Engineer: A threonine on one of the target's helices sits among an isoleucine and two tyrosines of the starting nanobody. The target is an Lrp/AsnC family transcriptional regulator from a Euryarchaeota archaeon.

Target sequence: MEKVYVLIKVEPGTLEGVLKGIERIKGVAEVSAVTGPYDLIAKVEGDYITDALGVVVRDLRAVKGIANTETLVAVKI

Starting nanobody: QVQLVESGGGLVQAGGSLRLSCAASGFSDEVLIMAWYRQAPGKEREWVAAIIVPYDLPKYADSVKGRFTISRDNAKNTVYLQMNSLKPEDTAVYYCYVLSGNSYWGQGTQVTVSA

Analyst: That is target T50, numbering sequentially along each chain rather than by an antibody scheme. The site follows its helix from I49 to R61, taking in nearby Y48 and a strand bearing T71 and V73. All structures and outcomes here are computed predictions, not measurements.

Engineer: The first trial is P to N at position 54, in the binder's CDR2. What is the effect on recognition of the target?

Analyst: Predicted recognition suffers. The proline rests against target V57, whereas asparagine finds no lasting contact. A rigid, nonpolar ring probably suits that valine better than a polar amide does. The starting design remains the incumbent, our best so far.

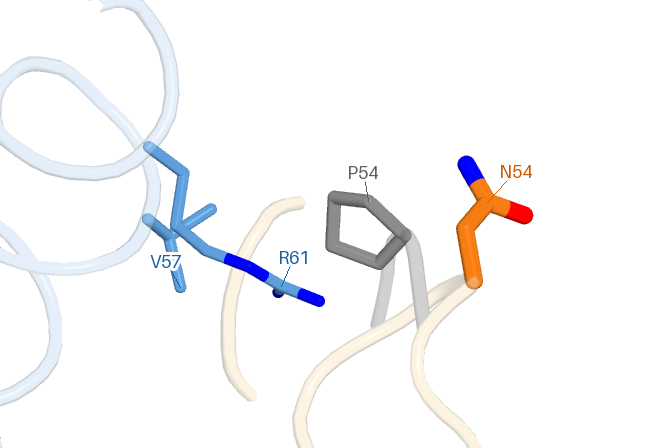
P to N at position 54 near target V57 and R61, with the old side chain gray, the new one orange and target residues blue. These views use one predicted model apiece and draw its polar contacts as dashes; the text counts only contacts that most of the models share.

Engineer: How would K to F at position 59, also in CDR2, change engagement?

Analyst: It strengthens predicted engagement. Lysine lies against target T71 and hydrogen-bonds to its backbone. Phenylalanine gives up that bond but covers both T71 and V73, suggesting that nonpolar coverage is worth more on this strand. F59 is carried forward.

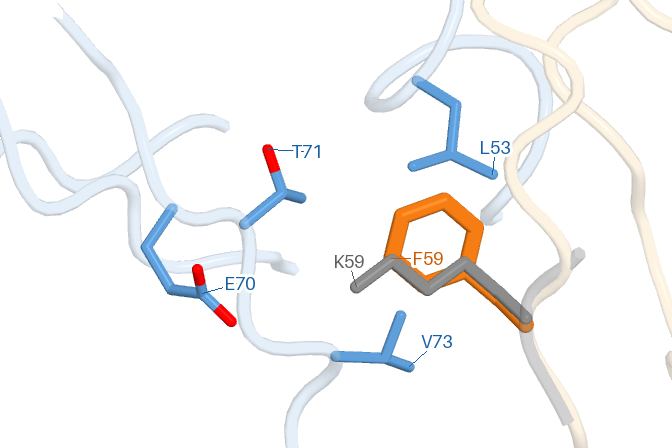
K to F at position 59, with target L53, E70, T71 and V73.

Engineer: Take I to Y at position 52, Y to F at position 55 and S to T at position 103 together. Do they reduce the binder's hold?

Analyst: Yes, the predicted hold is greatly reduced. In the incumbent's CDR2, I52 meets target V57 and Y55 meets V57 and R61, while S103 in CDR3 grazes target D51. The variant cannot be placed reliably. Tyrosine may be too bulky at 52, but no edit can be singled out.

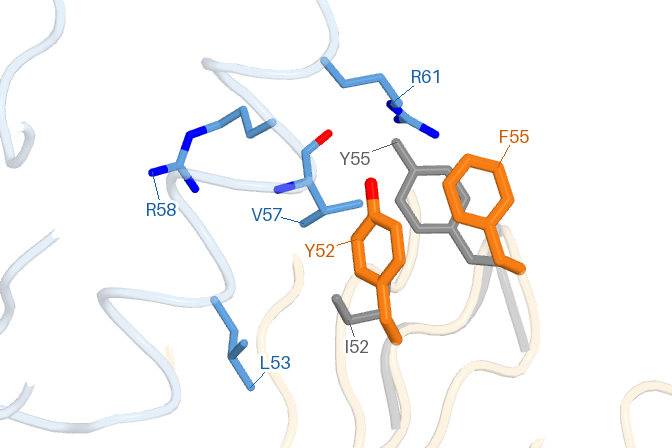
I to Y at position 52 and Y to F at position 55, laid onto the incumbent's pose near target L53, V57, R58 and R61.

Engineer: Would P to D at position 54, F to T at position 59 and S to K at position 103 make it bind any differently from the incumbent?

Analyst: Yes, far more weakly in the prediction. Binder P54 lies against target V57 and R61, F59 covers T71 and V73, and S103 skims D51. The variant has no dependable pose to compare. Losing both nonpolar rings is a plausible cause, though the edits are not separated.

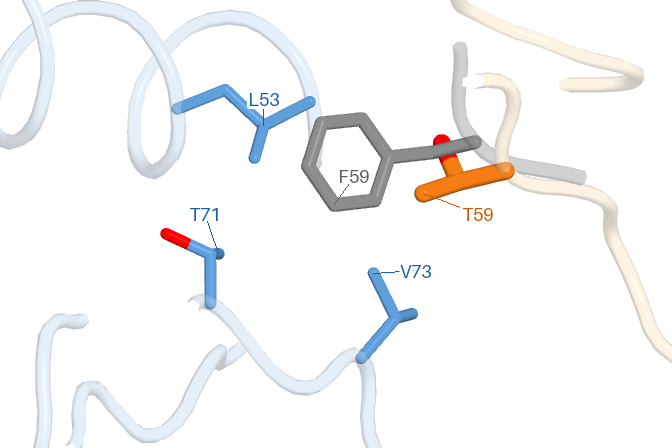
F to T at position 59, with target L53, T71 and V73.

Engineer: In CDR3, do L to F at position 99, G to Q at position 101 and S to R at position 103 render the binder less effective?

Analyst: No, it is predicted to bind more effectively. L99 only brushes the target helix, whereas F99 settles against D51 and G54. G101 has no steady contact, but the backbone of Q101 hydrogen-bonds to target R58. R103 reaches further than serine, lying against target Y48 and forming a salt bridge with D51.

Elsewhere, binder Y97 gains hydrogen bonding to target T50, binder I33 shifts from V57 to G54, and binder Y55 leaves V57. This trial alone cannot divide the credit, and all three edits are carried forward.

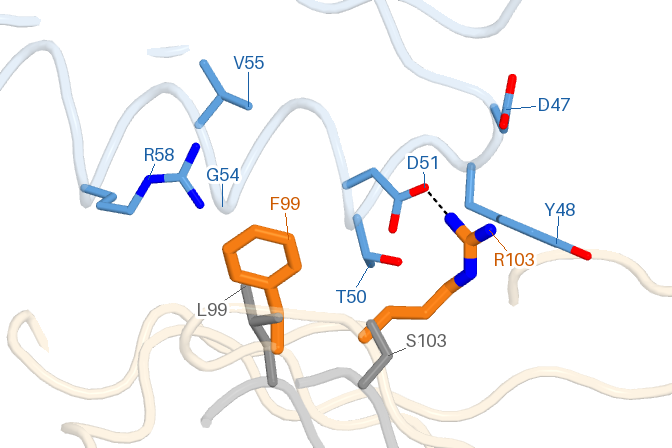
L to F at position 99 and S to R at position 103, with target Y48, D51, G54 and R58.

Engineer: Suppose the edit is A to Q at position 50, in the binder's CDR2. Is that an upgrade for binding?

Analyst: No, a predicted downgrade. Like alanine, glutamine hardly reaches target T50 and L53, and binder W47 and F59 both lose contact with target V73. The longer side chain seems to disturb its neighbours while adding nothing itself.

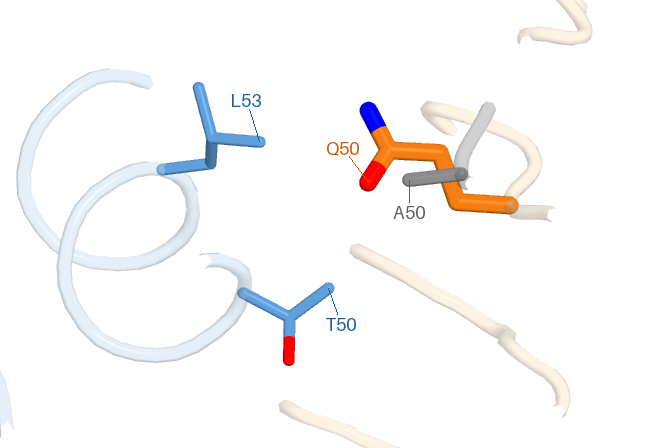
A to Q at position 50, with target T50 and L53.

Engineer: What does A to T at position 35, in CDR1, do to recognition?

Analyst: Modelled recognition suffers badly. Alanine just grazes target T50, while threonine presses against it and forms a hydrogen bond. However, binder Y37 loses its packing and hydrogen bonds with T50 and moves to target I49. The new bond apparently displaces a more valuable arrangement.

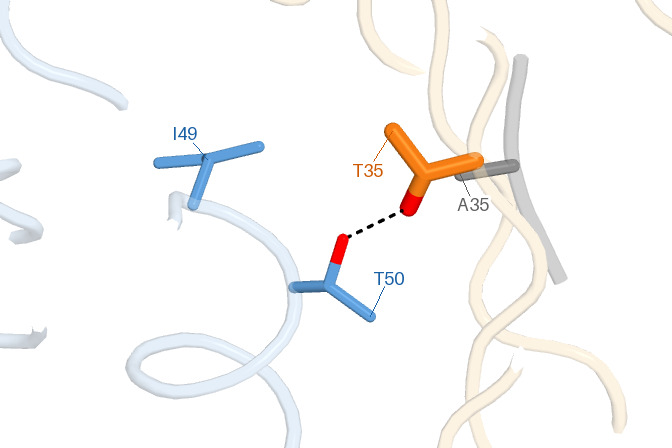
A to T at position 35, with target I49 and T50.

Engineer: How would I to Q at position 33, also in CDR1, change engagement?

Analyst: It sharply weakens predicted engagement. Isoleucine fits against target T50, L53 and G54, and with glutamine no reliable pose emerges. That largely nonpolar patch probably offers an amide too little in return for shedding water.

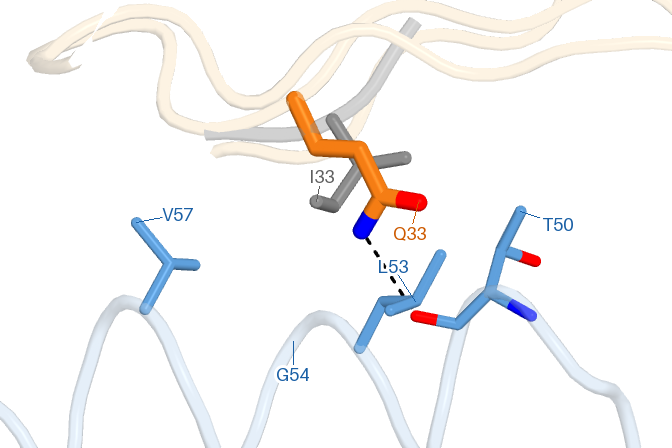
I to Q at position 33, with target T50, L53, G54 and V57.

Engineer: Does I to S at position 33 reduce the hold?

Analyst: Yes, the expected hold is much reduced. Again the binder's placement is uncertain. Serine is probably too short and polar to cover the patch around target L53. With both a large and a small polar residue faring poorly, the position appears to need nonpolar bulk.

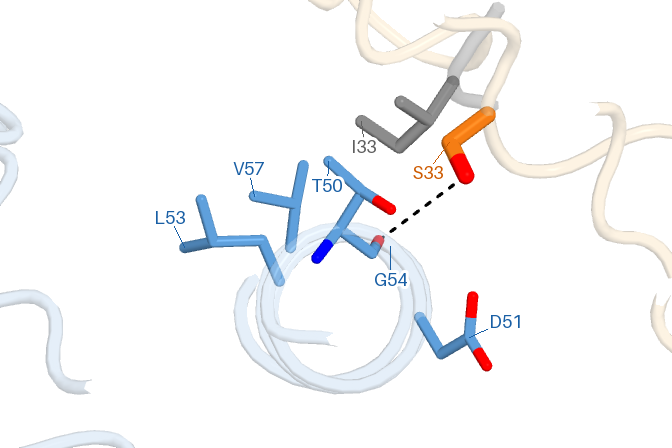
I to S at position 33, with target T50, D51, L53, G54 and V57.

Engineer: Would Y to H at position 97, in CDR3, leave it binding any differently?

Analyst: Yes, it is predicted to bind more weakly. Tyrosine hydrogen-bonds to the side chains and backbone of target T50 and D51. Histidine keeps a bond to T50 and touches Y48, but loses the other bonds, and binder Y37 again slips from target T50 to I49. The shorter ring probably cannot match the hydroxyl's reach.

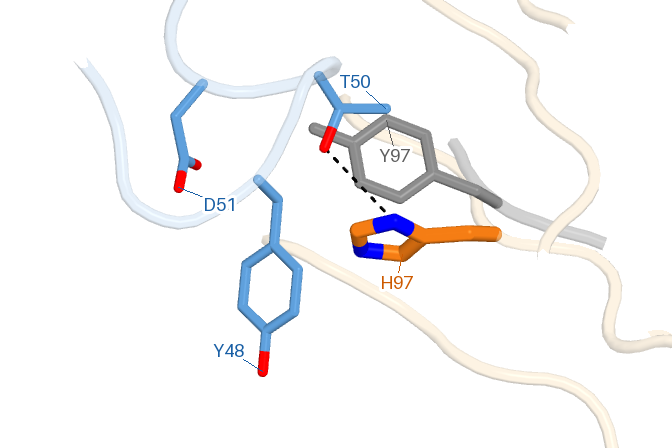
Y to H at position 97, with target Y48, T50 and D51.

Engineer: Does F to L at position 99, restoring the starting residue, make the binder less effective?

Analyst: Yes, less effective as modelled. Phenylalanine's packing against target D51 and G54 gives way to glancing contact. Binder F59 picks up target L53, but Y97 loses its bonds to the target backbone and Q101 its bond to R58. This isolates a contribution from F99, whose flat ring may suit the space beside target G54, which lacks a side chain.

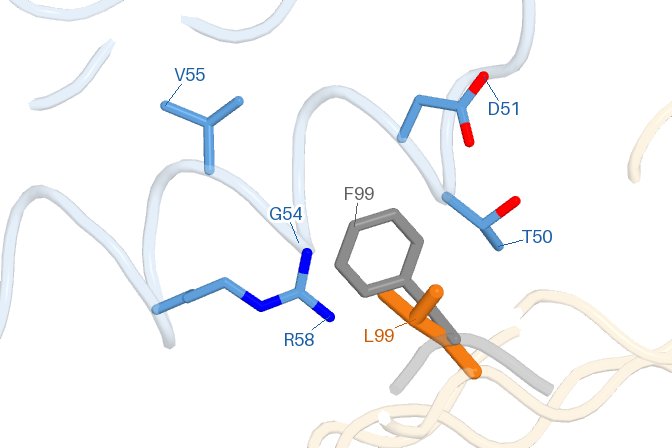
F to L at position 99, with target T50, D51, G54 and R58.

Engineer: Suppose someone makes the edit R to K at position 103. Would that be an upgrade?

Analyst: No, a computed downgrade. Lysine preserves the salt bridge with target D51 but loses the contact with Y48. Charge alone therefore seems insufficient: arginine's broad, flat tip can pair with an acid while also lying against an aromatic ring.

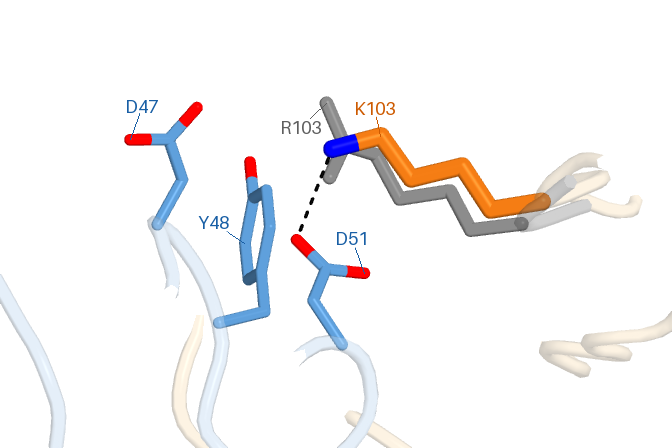
R to K at position 103, with target D47, Y48 and D51.

Engineer: How is recognition affected by combining Y to S at position 97, F to E at position 99 and R to N at position 103?

Analyst: Predicted recognition suffers greatly. The incumbent's residues all gather around target D51, whereas the variant adopts a different pose. Binder S97 skims target R61, E99 forms a salt bridge with R61 and contacts E70 and T71, and the backbone of N103 bonds to N68 and T69. These new contacts apparently cannot replace the grip on the helix.

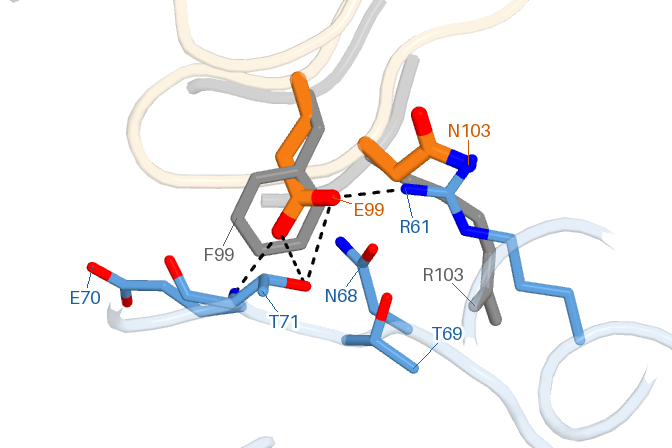
F to E at position 99 and R to N at position 103, with the incumbent laid onto the variant's pose near target R61, N68, T69, E70 and T71.

Engineer: How would L to D at position 32, in CDR1, alter engagement?

Analyst: It greatly weakens modelled engagement. Leucine spans target V57 and R58. Aspartate retains only V57, making no salt bridge with R58, and binder Q101 loses its backbone bond to that arginine. A charge is probably costly against valine, even with an opposite charge nearby.

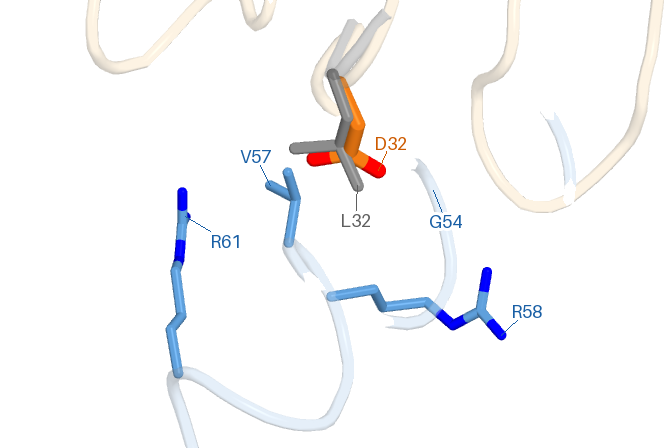
L to D at position 32, with target G54, V57, R58 and R61.

Engineer: Do I to A at position 33, I to V at position 52 and Q to D at position 101 together reduce the hold?

Analyst: Yes, the predicted hold drops steeply. In the incumbent, I33 covers target T50, L53 and G54, I52 meets V57, and Q101 bonds to R58. The variant yields no trustworthy pose. Trimming I33 fits the earlier losses at that position, but the other edits may contribute.

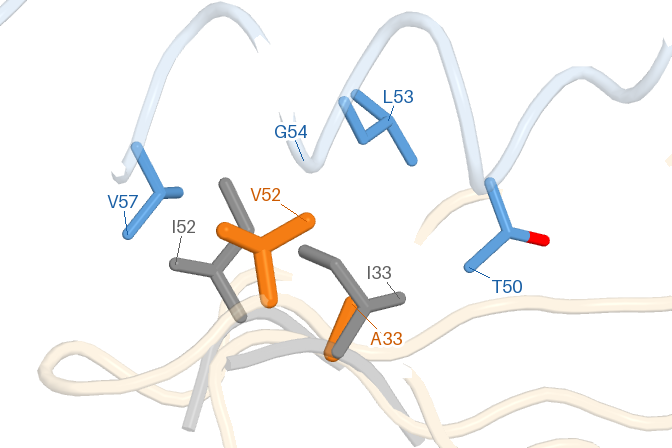
I to A at position 33 and I to V at position 52, with target T50, L53, G54 and V57.

Engineer: Would Y to D at position 55, in CDR2, make it bind any differently from the incumbent?

Analyst: Yes, it is expected to bind more strongly. By this stage the tyrosine only brushes target R61, and aspartate forms a salt bridge with it. Unlike the aspartate at binder position 32, this one reaches a partner and seems to sacrifice little packing. D55 is carried forward.

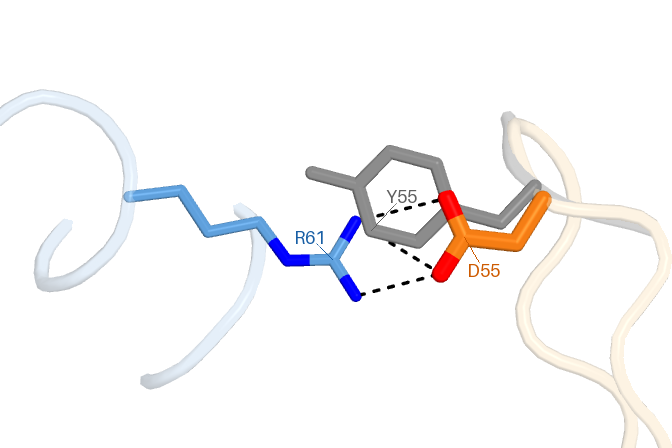
Y to D at position 55, with target R61.

Engineer: Do L to I at position 32, Y to Q at position 97 and R to K at position 103 render the binder less effective?

Analyst: Yes, far less effective in the prediction. Binder I32 keeps target V57 but loses R58. Q97 keeps packing and a bond with target T50, but no longer bonds to D51 or the backbone. K103 retains both target Y48 and the D51 salt bridge here.

Binder S100 gains a backbone bond to target R58, but I33 loses target G54 and Y37 loses part of its contact with T50. The looser network around T50 may be responsible, though the edits cannot be disentangled. The incumbent stays.

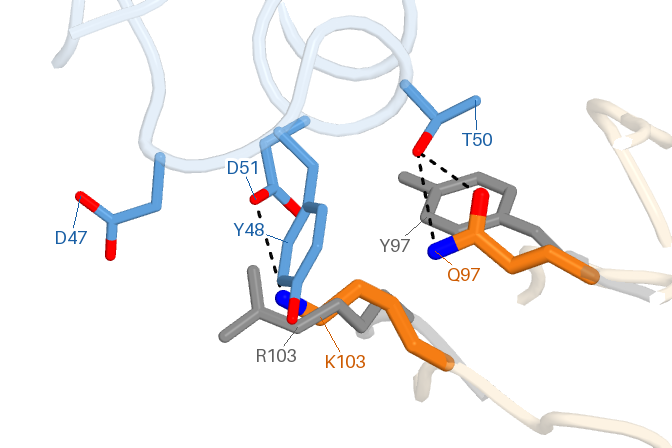
Y to Q at position 97 and R to K at position 103, with target D47, Y48, T50 and D51.

Engineer: Which design is best overall?

Analyst: The one carrying D55, F59, F99, Q101 and R103. It is predicted to be far better than the start, with a confidently modelled interface.

Final sequence: QVQLVESGGGLVQAGGSLRLSCAASGFSDEVLIMAWYRQAPGKEREWVAAIIVPDDLPFYADSVKGRFTISRDNAKNTVYLQMNSLKPEDTAVYYCYVFSQNRYWGQGTQVTVSA

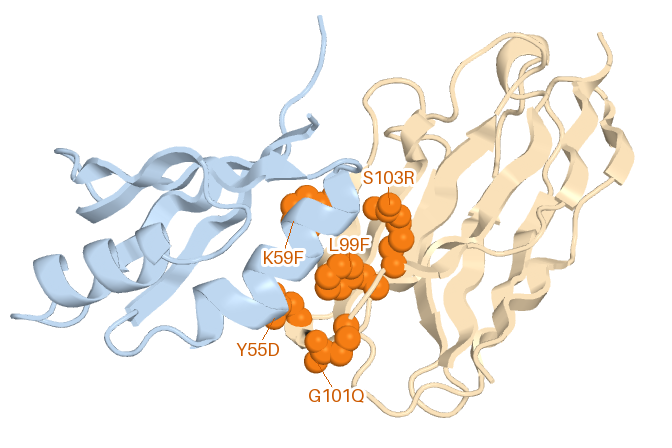
The whole final complex, with the target pale blue, the binder pale orange and side chains that differ from the start as orange spheres.

Engineer: What does this target want from a binder?

Analyst: The predictions favor binder tyrosines at 37 and 97 hydrogen-bonding around target T50, with nonpolar L32, I33 and F99 along the helix and F59 against target V73. They favor charges that reach a partner: binder R103 with target D51, and binder D55 with target R61. Binder Q101 bonds through its backbone, so the value of its side chain is unsettled. Framework W47, D62 and W105 also contact the target, but like Y37 they are never varied.

The predictions disfavor polar replacements at binder positions 32, 33 and 54, and shorter substitutes for Y97, F99 or R103. They also favor keeping alanine at binder positions 35 and 50, where the larger residues tried appear to disrupt their neighbours' contacts.